# A nanobody against a YtkA-like domain

A phenylalanine sits on a loop near the start of the target, a YtkA-like domain-containing protein from Alphaproteobacteria. It marks one side of a site built largely from strands, where polar side chains mingle with isoleucines. The binder is a 117-residue nanobody.

Target sequence: MELDLSTTRPSSFKKFIVSVNSSLTPIAINKIHSWEIRVKTPDGRPVNDATITIIGGMPMHQHGMPTAPRVTKNLGQGRYLLEGMKFSMTGWWELIVQIDAGSFQDNVTFNLMLR

Starting nanobody: QVQLVESGGGLVQAGGSLRLSCAASGITVKLDDMAWYRQDPGKQRALVARINSDGRTDYDDSVKGRFTISRDNAKNTVHLQMNSLKPEDTAVYYCNATVKSEAWYYWGQGTQVTVSS

The two are predicted to dock like this:
Amino acid sequence: MELDLSTTRPSSFKKFIVSVNSSLTPIAINKIHSWEIRVKTPDGRPVNDATITIIGGMPMHQHGMPTAPRVTKNLGQGRYLLEGMKFSMTGWWELIVQIDAGSFQDNVTFNLMLR
Amino acid sequence: QVQLVESGGGLVQAGGSLRLSCAASGITVKLDDMAWYRQDPGKQRALVARINSDGRTDYDDSVKGRFTISRDNAKNTVHLQMNSLKPEDTAVYYCNATVKSEAWYYWGQGTQVTVSS
Repeated sequence: MELDLSTTRPSSFKKFIVSVNSSLTPIAINKIHSWEIRVKTPDGRPVNDATITIIGGMPMHQHGMPTAPRVTKNLGQGRYLLEGMKFSMTGWWELIVQIDAGSFQDNVTFNLMLR
Repeated sequence: QVQLVESGGGLVQAGGSLRLSCAASGITVKLDDMAWYRQDPGKQRALVARINSDGRTDYDDSVKGRFTISRDNAKNTVHLQMNSLKPEDTAVYYCNATVKSEAWYYWGQGTQVTVSS
């Protein structure tokens, strides 16, 4: 199985196009940092009223993130500041971004291969 | 520890129906979204249907009108009614539940659905 490591993806039901960008490049293990999440409609319009929930974990190890990341600021133009990111181990991480924008809800999974 | 157990898979002829069930045990907190995914050989799991705690649903276009997701919050179960089955629906189906208060998710072990022509 080949993992898709793209940082911009359509959401599972195609309701959004979602991009993620880490403030820490490369991501170091056990370093708390922030991400920016950008949410657009498929036709490119920013989604400014989303509630975003992050769930992350290692599928092969059945454990989650050592922290509970949260969106702390709506930056406008479909951008959201996610604080509290931290990864405890090298390997494959699965990050599920859940998006609730009122009448439209969807999620998208991003894969990370750390180190 | 939350555990999810699927049942109801099996072999069925095209045009037939199956009802998948998923029971959650070990629940100490609210389950938020519950969902059914499918996995084809060599591919990552793909979302088939999702239902939130308020009963709002979403479906992949390929199953819309044929599959129905439902949940019973009192019993912590989720179901997938699969009607008008096609050979293309053949896959391993997985139950998934998310728990926002834990920032975590749970998967079942999967149940095989095989649709013969």

Every structure and every outcome here comes from computer prediction, with nothing measured. Numbering runs sequentially along each chain and follows no antibody scheme. Each step makes one or two swaps in the parent, the best design up to that point.

At the outset, the nanobody's CDR2 lies against the target's Phe13 and Gln105, and its CDR3 covers the target's Ile55 and nearby residues. Framework residues Gln44 and Leu47 also make contact.

## 1. D33Y and N52Y

The D33Y/N52Y variant is predicted to bind far less tightly than the parent. Asp33 in CDR1 only grazes the target's Gln98, while Asn52 in CDR2 hydrogen-bonds to the target's Gln105. With two tyrosines, no reliable complex emerges. The rings may be too bulky, but we cannot tell which matters, and neither is kept.

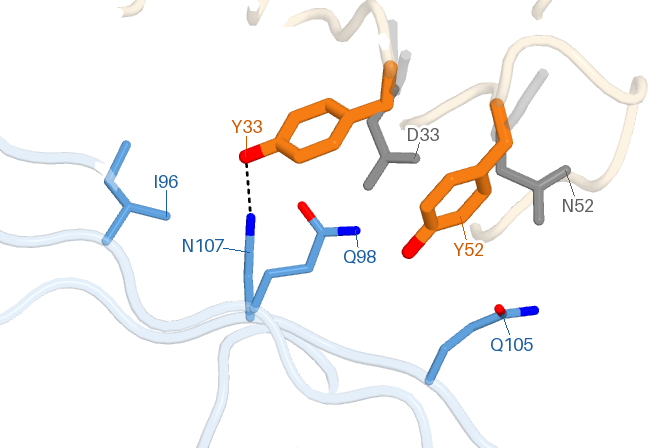
D33Y and N52Y near the target's Gln98 and Gln105, with old side chains in gray, new ones in orange and target residues in blue. Throughout, dashed lines are the polar contacts of just the one model drawn; only those that persist from model to model count as bonds in the text.

## 2. D58S and W104F

Following D58S and W104F, the modelled complex is more stable. In CDR2, Asp58 forms a salt bridge with the target's Lys15. Serine gives that up, stays against the target's Phe13, and hydrogen-bonds to both the side chain and backbone of its Gln105. In CDR3, Phe104 retains only the target's Gly64 from the tryptophan's broad patch.

Elsewhere, the binder's Arg50 leaves Phe13 and pairs with the target's Asp100, while Tyr37 and Leu47 reach the target's Asn107. This polar network may explain the gain, though neither swap can claim it alone. Both enter the parent.

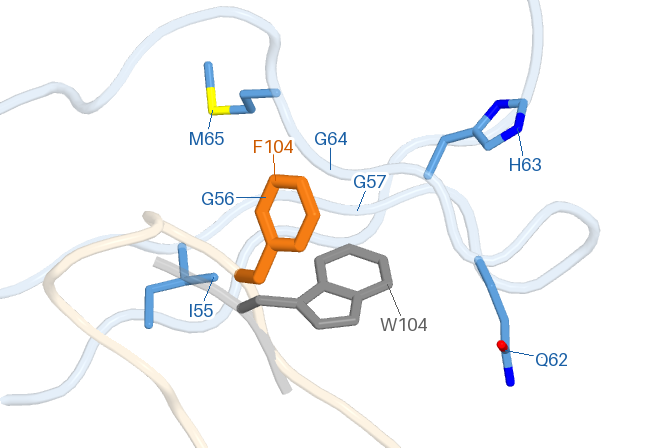
W104F beside the target's Gln62, His63 and Gly64.

## 3. N52Y and F104Y

N52Y with F104Y is expected to lower affinity sharply. Tyr104 adds hydrogen bonds to the target's backbone at Gln62 and His63, but Tyr52 merely rests against the target's Gln105, where asparagine made a hydrogen bond. The binder's Arg50 also loses its salt bridge, as Arg56 takes over the target's Asp100. The CDR3 gains apparently cannot offset a rearranged CDR2, and the parent stays.

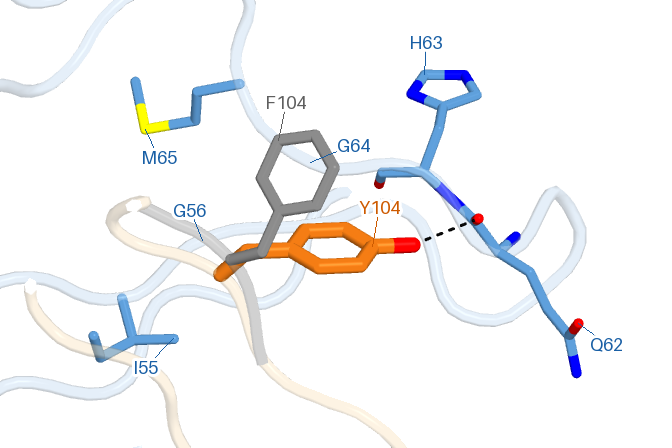
F104Y with the target's Gln62, His63 and Gly64.

## 4. N52I and F104L

The N52I/F104L variant should bind much more weakly, by prediction. Ile52 cannot hydrogen-bond through its side chain and hardly reaches the target's Gln105. Leu104 leaves the target's Gly64 and just brushes its Ile55. Again the binder's Arg56 replaces Arg50 on the target's Asp100, hinting that Asn52 helps organize CDR2. Both swaps are dropped.

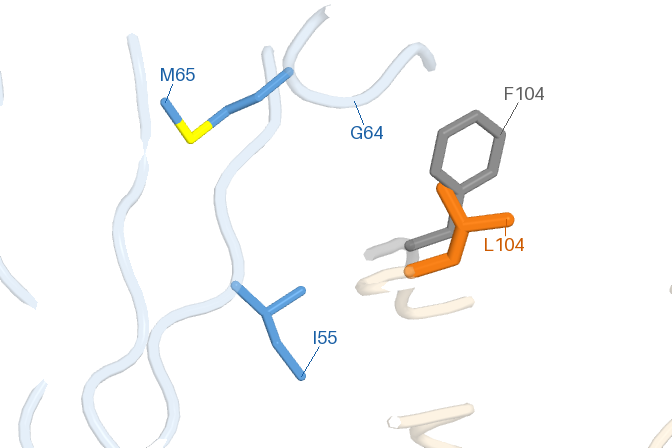
F104L near the target's Ile55, Gly64 and Met65.

## 5. D33S

After D33S, the computed complex is about equally stable. In this parent Asp33 lies against the target's Gln98 and hydrogen-bonds to it. Serine keeps the bond with less packing, so the negative charge seems dispensable. With nothing gained, the parent keeps aspartate.

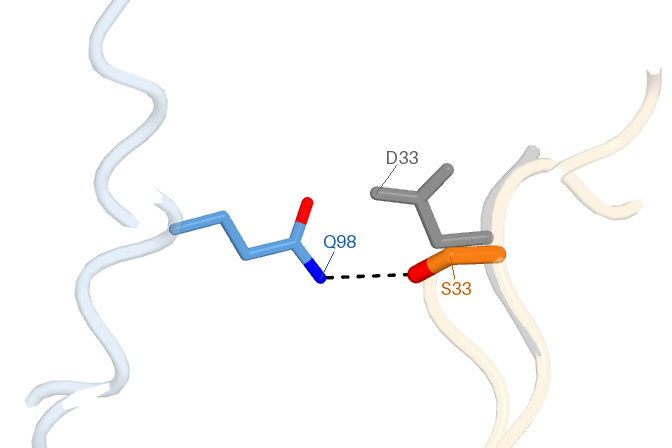
D33S next to the target's Gln98.

## 6. A103W

A103W in CDR3 is expected to lower affinity. Alanine sits against the target's Ala68, and tryptophan extends that contact to Pro69, while the binder's Arg56 loses a hydrogen bond to the target's Gln105. The large ring may shift the nanobody at a cost greater than the extra packing repays. It is not kept.

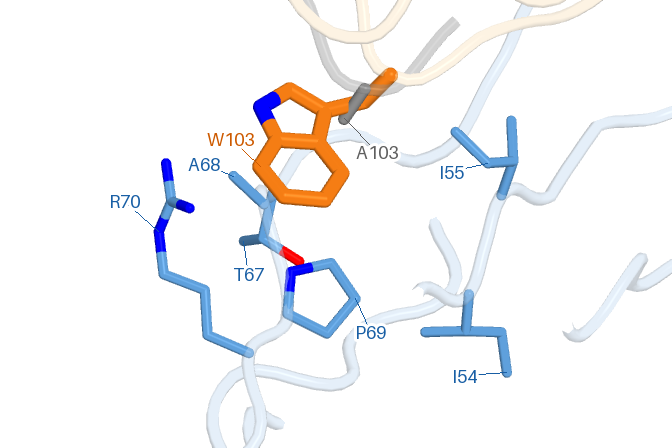
A103W by the target's Ala68 and Pro69.

## 7. R56W and S58V

The R56W/S58V variant is predicted to bind far less tightly. In the parent, both CDR2 residues hydrogen-bond to the target's Gln105, and Arg56 also reaches the target's backbone at Gly102 and Ser103. Two hydrophobic replacements are probably a poor match for these polar partners, and no dependable binding mode appears. The parent stands.

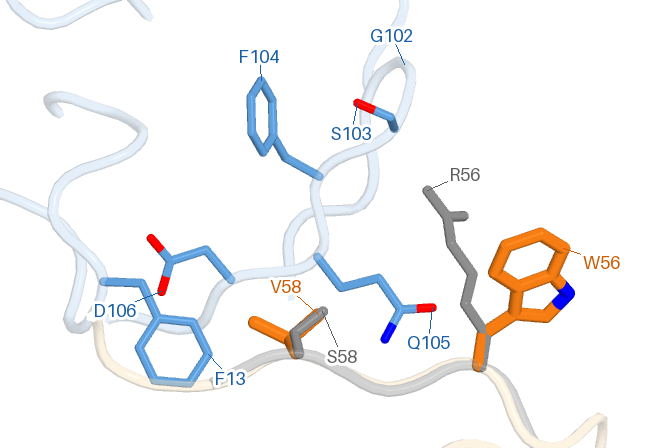
R56W and S58V laid onto the parent's pose, near the target's Phe13 and Gln105.

## 8. A103G and Y105H

With A103G and Y105H in CDR3, the modelled complex is more stable. Gly103 only skims the target's Ala68 and Ile55. His105 keeps Ile55 but gives up the tyrosine's contacts with the target's Gly56, Gly57, Glu94 and Ile96.

The binder's Gln44 now hydrogen-bonds to Glu94, and its Thr98 to the target's Gln98, although Arg56 loses hydrogen bonds. A slimmer CDR3 may let its neighbors settle closer, but the two effects are not separated. Both swaps are carried forward.

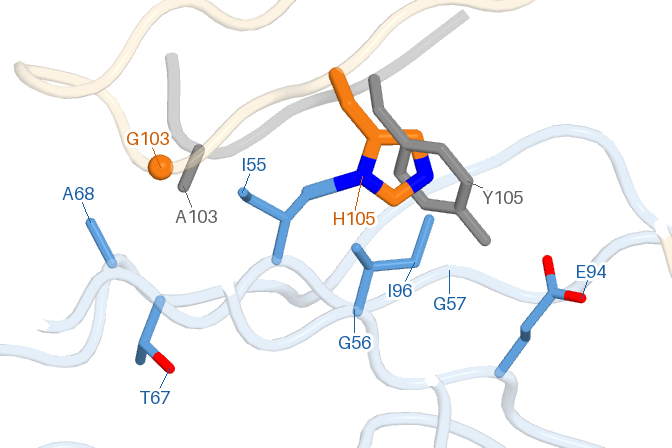
Y105H and A103G with the target's Ile55, Ala68, Glu94 and Ile96.

## 9. N52S and H105R

N52S with H105R is expected to reduce affinity greatly. Ser52 makes no lasting contact, so the asparagine's bond to the target's Gln105 goes. Arg105 leaves the target's Ile55 for Ile96 and forms a salt bridge with Glu94, but the binder's Arg45 loses its own bridge to that glutamate. The new ion pair thus looks like an exchange, and Arg50 once more loses the target's Asp100. Neither swap is retained.

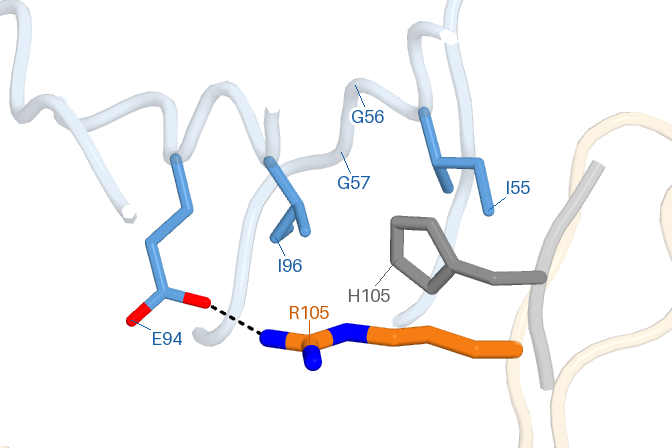
H105R among the target's Ile55, Glu94 and Ile96.

## 10. T98V

The T98V variant should bind about as well as the parent in the model. Valine, close to threonine in shape, preserves this CDR3 contact with the target's Ile55 but cannot hydrogen-bond to its Gln98. Either that bond matters little, or a regained one from the binder's Arg56 to the target's Gln105 compensates. Threonine stays.

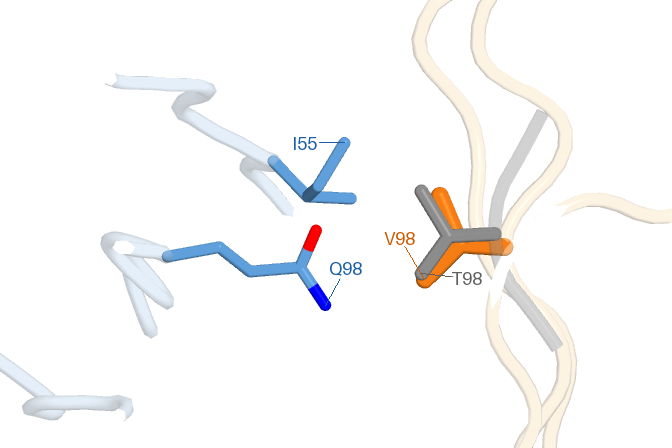
T98V against the target's Ile55 and Gln98.

## 11. E102Y

Following E102Y, the computed complex is less stable. Glutamate and tyrosine alike make only glancing contact from CDR3 to the target's Ala68, so the contacts do not explain the loss. The parent keeps Glu102.

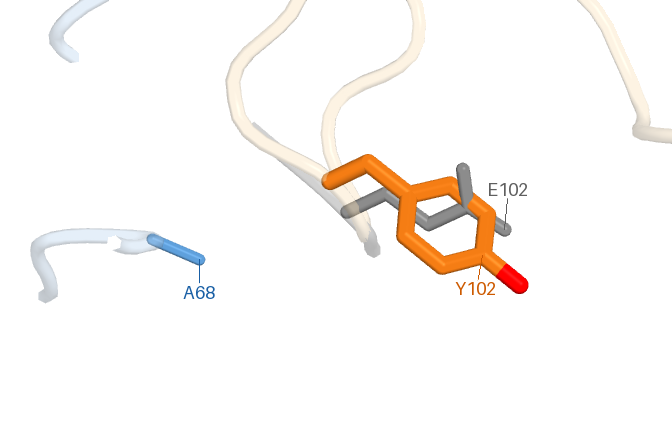
E102Y near the target's Ala68.

## 12. R56K and S58Y

R56K with S58Y is expected to cut affinity severely. Arg56 leans on the target's Gln105, and Ser58 hydrogen-bonds to that residue while touching the target's Phe13. The variant finds no convincing placement. Lysine preserves the charge, which makes crowding by tyrosine a plausible but unproven cause. Both are discarded.

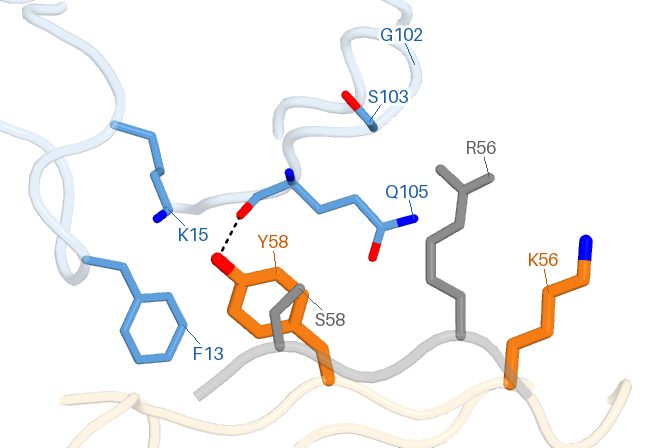
S58Y and R56K near the target's Phe13, Lys15 and Gln105.

## 13. S58I and T98A

The S58I/T98A variant is predicted to bind much less tightly. The swaps remove the hydroxyls that bond to the target's Gln105 and Gln98, and no trustworthy complex results. Valine showed that the hydroxyl at binder position 98 can go, so suspicion falls on the bulk of Ile58 or on alanine's shorter reach toward the target's Ile55. The parent is unchanged.

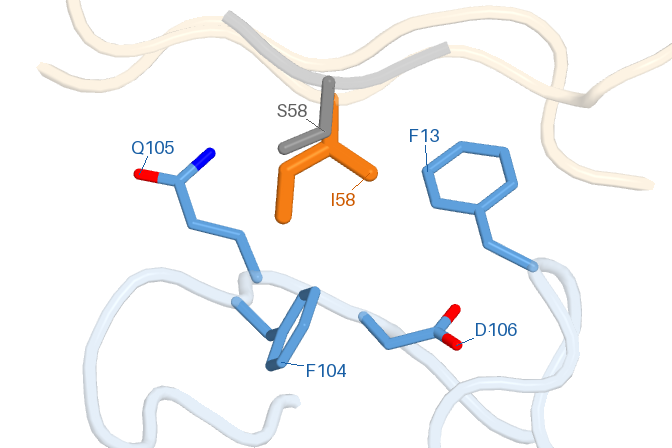
S58I laid onto the parent's pose, beside the target's Phe13 and Gln105.

## 14. S58N

After S58N, the modelled complex is far less stable. Asparagine still touches the target's Phe13 but loses the hydrogen bond to its Gln105. The binder's Arg50 shifts toward those two residues, abandoning the target's Asp100 and Asp106 backbone, and Tyr37 lets go of the target's Asn107.

This single swap undoes much of the network from step 2. Polarity alone is apparently not enough here, and serine's small size probably matters too. Ser58 stays.

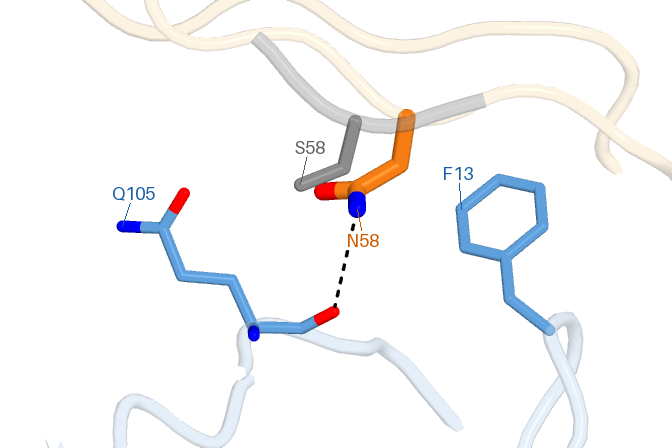
S58N with the target's Phe13 and Gln105.

## 15. G103S

G103S in the binder is expected to raise affinity. Where glycine made only passing contact, serine settles against the target's Ala68 and hydrogen-bonds to its Arg70. A small hydroxyl side chain seems to supply a partner for the arginine without crowding the site. That evidently outweighs the binder's Asp33 moving close to the target's like-charged Asp100. Ser103 joins the parent.

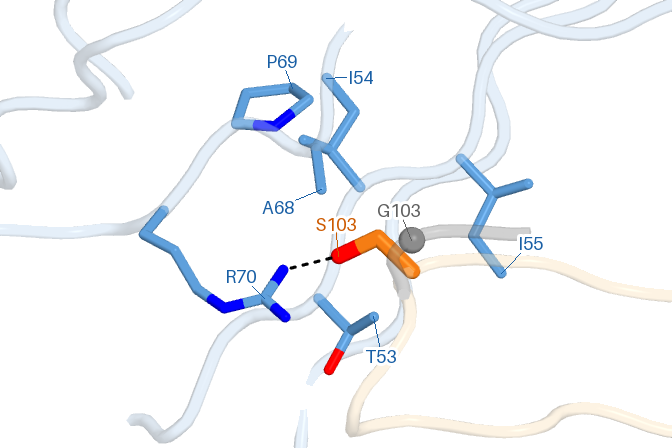
G103S beside the target's Ala68 and Arg70.

## 16. R56G and S101N

The R56G/S101N variant should bind far more weakly, according to the prediction. Arg56 in CDR2 and Ser101 in CDR3 use their backbones to hydrogen-bond to the target's Gln105 and Arg70, respectively. Such bonds could survive a swap, yet no credible complex forms. Glycine may loosen CDR2 as well as removing the packing on Gln105, though Asn101 could also be responsible. Neither is kept.

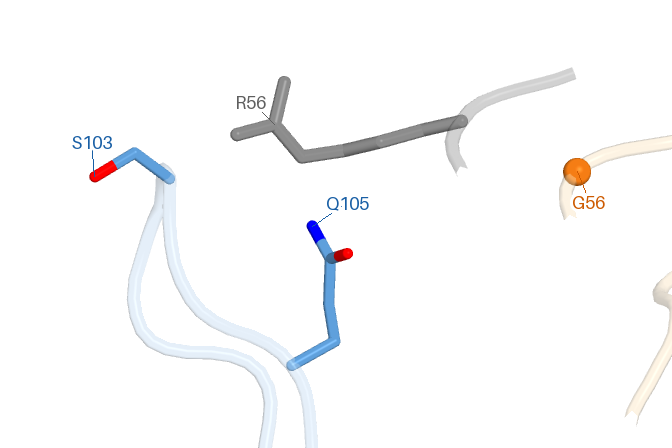
R56G near the target's Ser103 and Gln105.

## 17. R56N and F104M

Following R56N and F104M, the computed complex is less stable. Asn56 keeps the backbone bond to the target's Gln105 but loses the arginine's packing. Phe104 by now only brushes the target's Ile55, and methionine finds no consistent partner. Thinner contact at either position could account for the decline, and the parent stays.

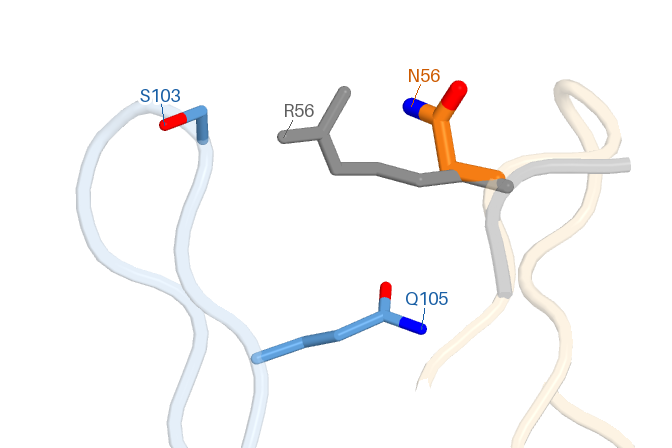
R56N by the target's Ser103 and Gln105.

## 18. S58G and S103N

S58G with S103N is expected to lower affinity steeply. Gly58 loses the hydrogen bond to the target's Gln105 and scarcely touches it or Phe13. Asn103 stays on the target's Ala68 but trades Arg70 for the backbone of Thr67. The binder's Lys100 also loses a salt bridge to the target's Asp100. New contacts from Thr57 and Phe104 of the binder apparently cannot make up for all this, and both serines remain.

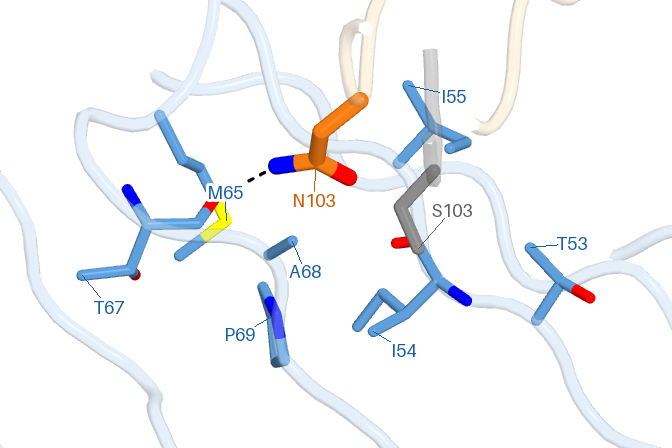
S103N near the target's Thr67, Ala68 and Pro69.

## 19. S58T and T98S

The S58T/T98S variant is predicted to bind far less tightly than the parent. Both hydroxyls survive, but the model cannot place the nanobody with any certainty. An added methyl may crowd the target's Phe13 and Gln105, or a missing one may weaken packing on its Ile55. Neither swap is adopted.

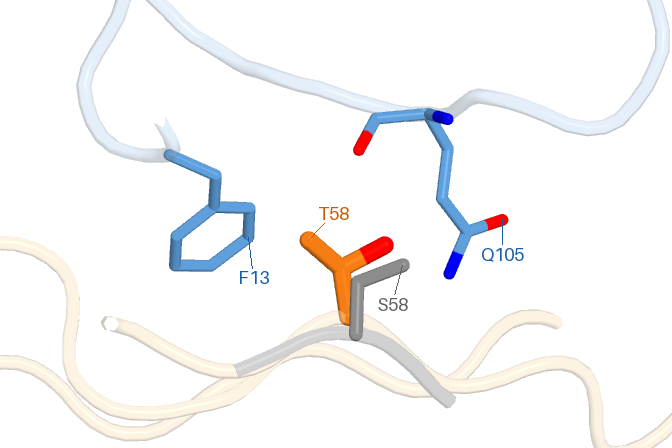
S58T laid onto the parent's pose, next to the target's Phe13 and Gln105.

## What the target wants

The best design comes from step 15 and differs from the start by D58S, A103S, W104F and Y105H. It is predicted to bind far better, with a confidently modelled interface.

Final nanobody: QVQLVESGGGLVQAGGSLRLSCAASGITVKLDDMAWYRQDPGKQRALVARINSDGRTSYDDSVKGRFTISRDNAKNTVHLQMNSLKPEDTAVYYCNATVKSESFHYWGQGTQVTVSS

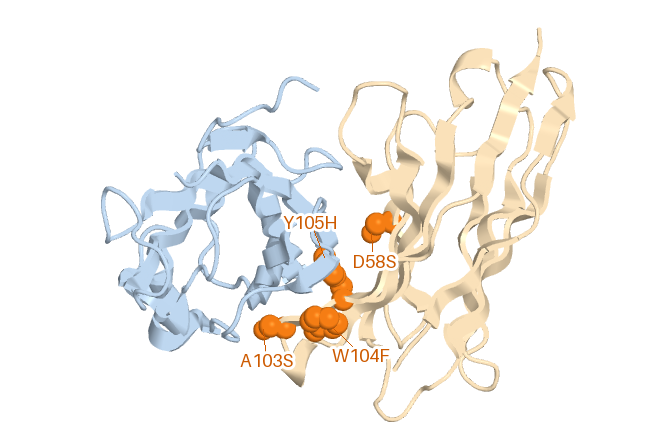
The final complex, with the target in pale blue, the nanobody in pale orange and the side chains that differ from the start as orange spheres.

In CDR2, the predictions favor serine at position 58, small enough to sit against the target's Phe13 while hydrogen-bonding to its Gln105. They also favor keeping Asn52 and Arg56, although these were only changed in paired swaps. The binder's Arg50 ties together the target's Asp100, Asp106 backbone and Asn107, and its salt bridge disappears in several of the weakest predicted complexes.

In CDR3, they favor a small hydroxyl at position 103, facing the target's Ala68 and Arg70. Threonine or valine at 98 covers the target's Ile55, helped by His105, and Lys100 pairs with the target's Asp100. The framework contributes too: Tyr37 and Leu47 meet the target's Asn107, Gln44 and Arg45 its Glu94, and Trp107 its Ile96.

The predictions argue against enlarging or removing the side chain at binder position 58, and against large aromatics at 102 or 103. Above all, avoid buying one new contact at the expense of the polar network around the target's Asp100, Gln105 and Asn107.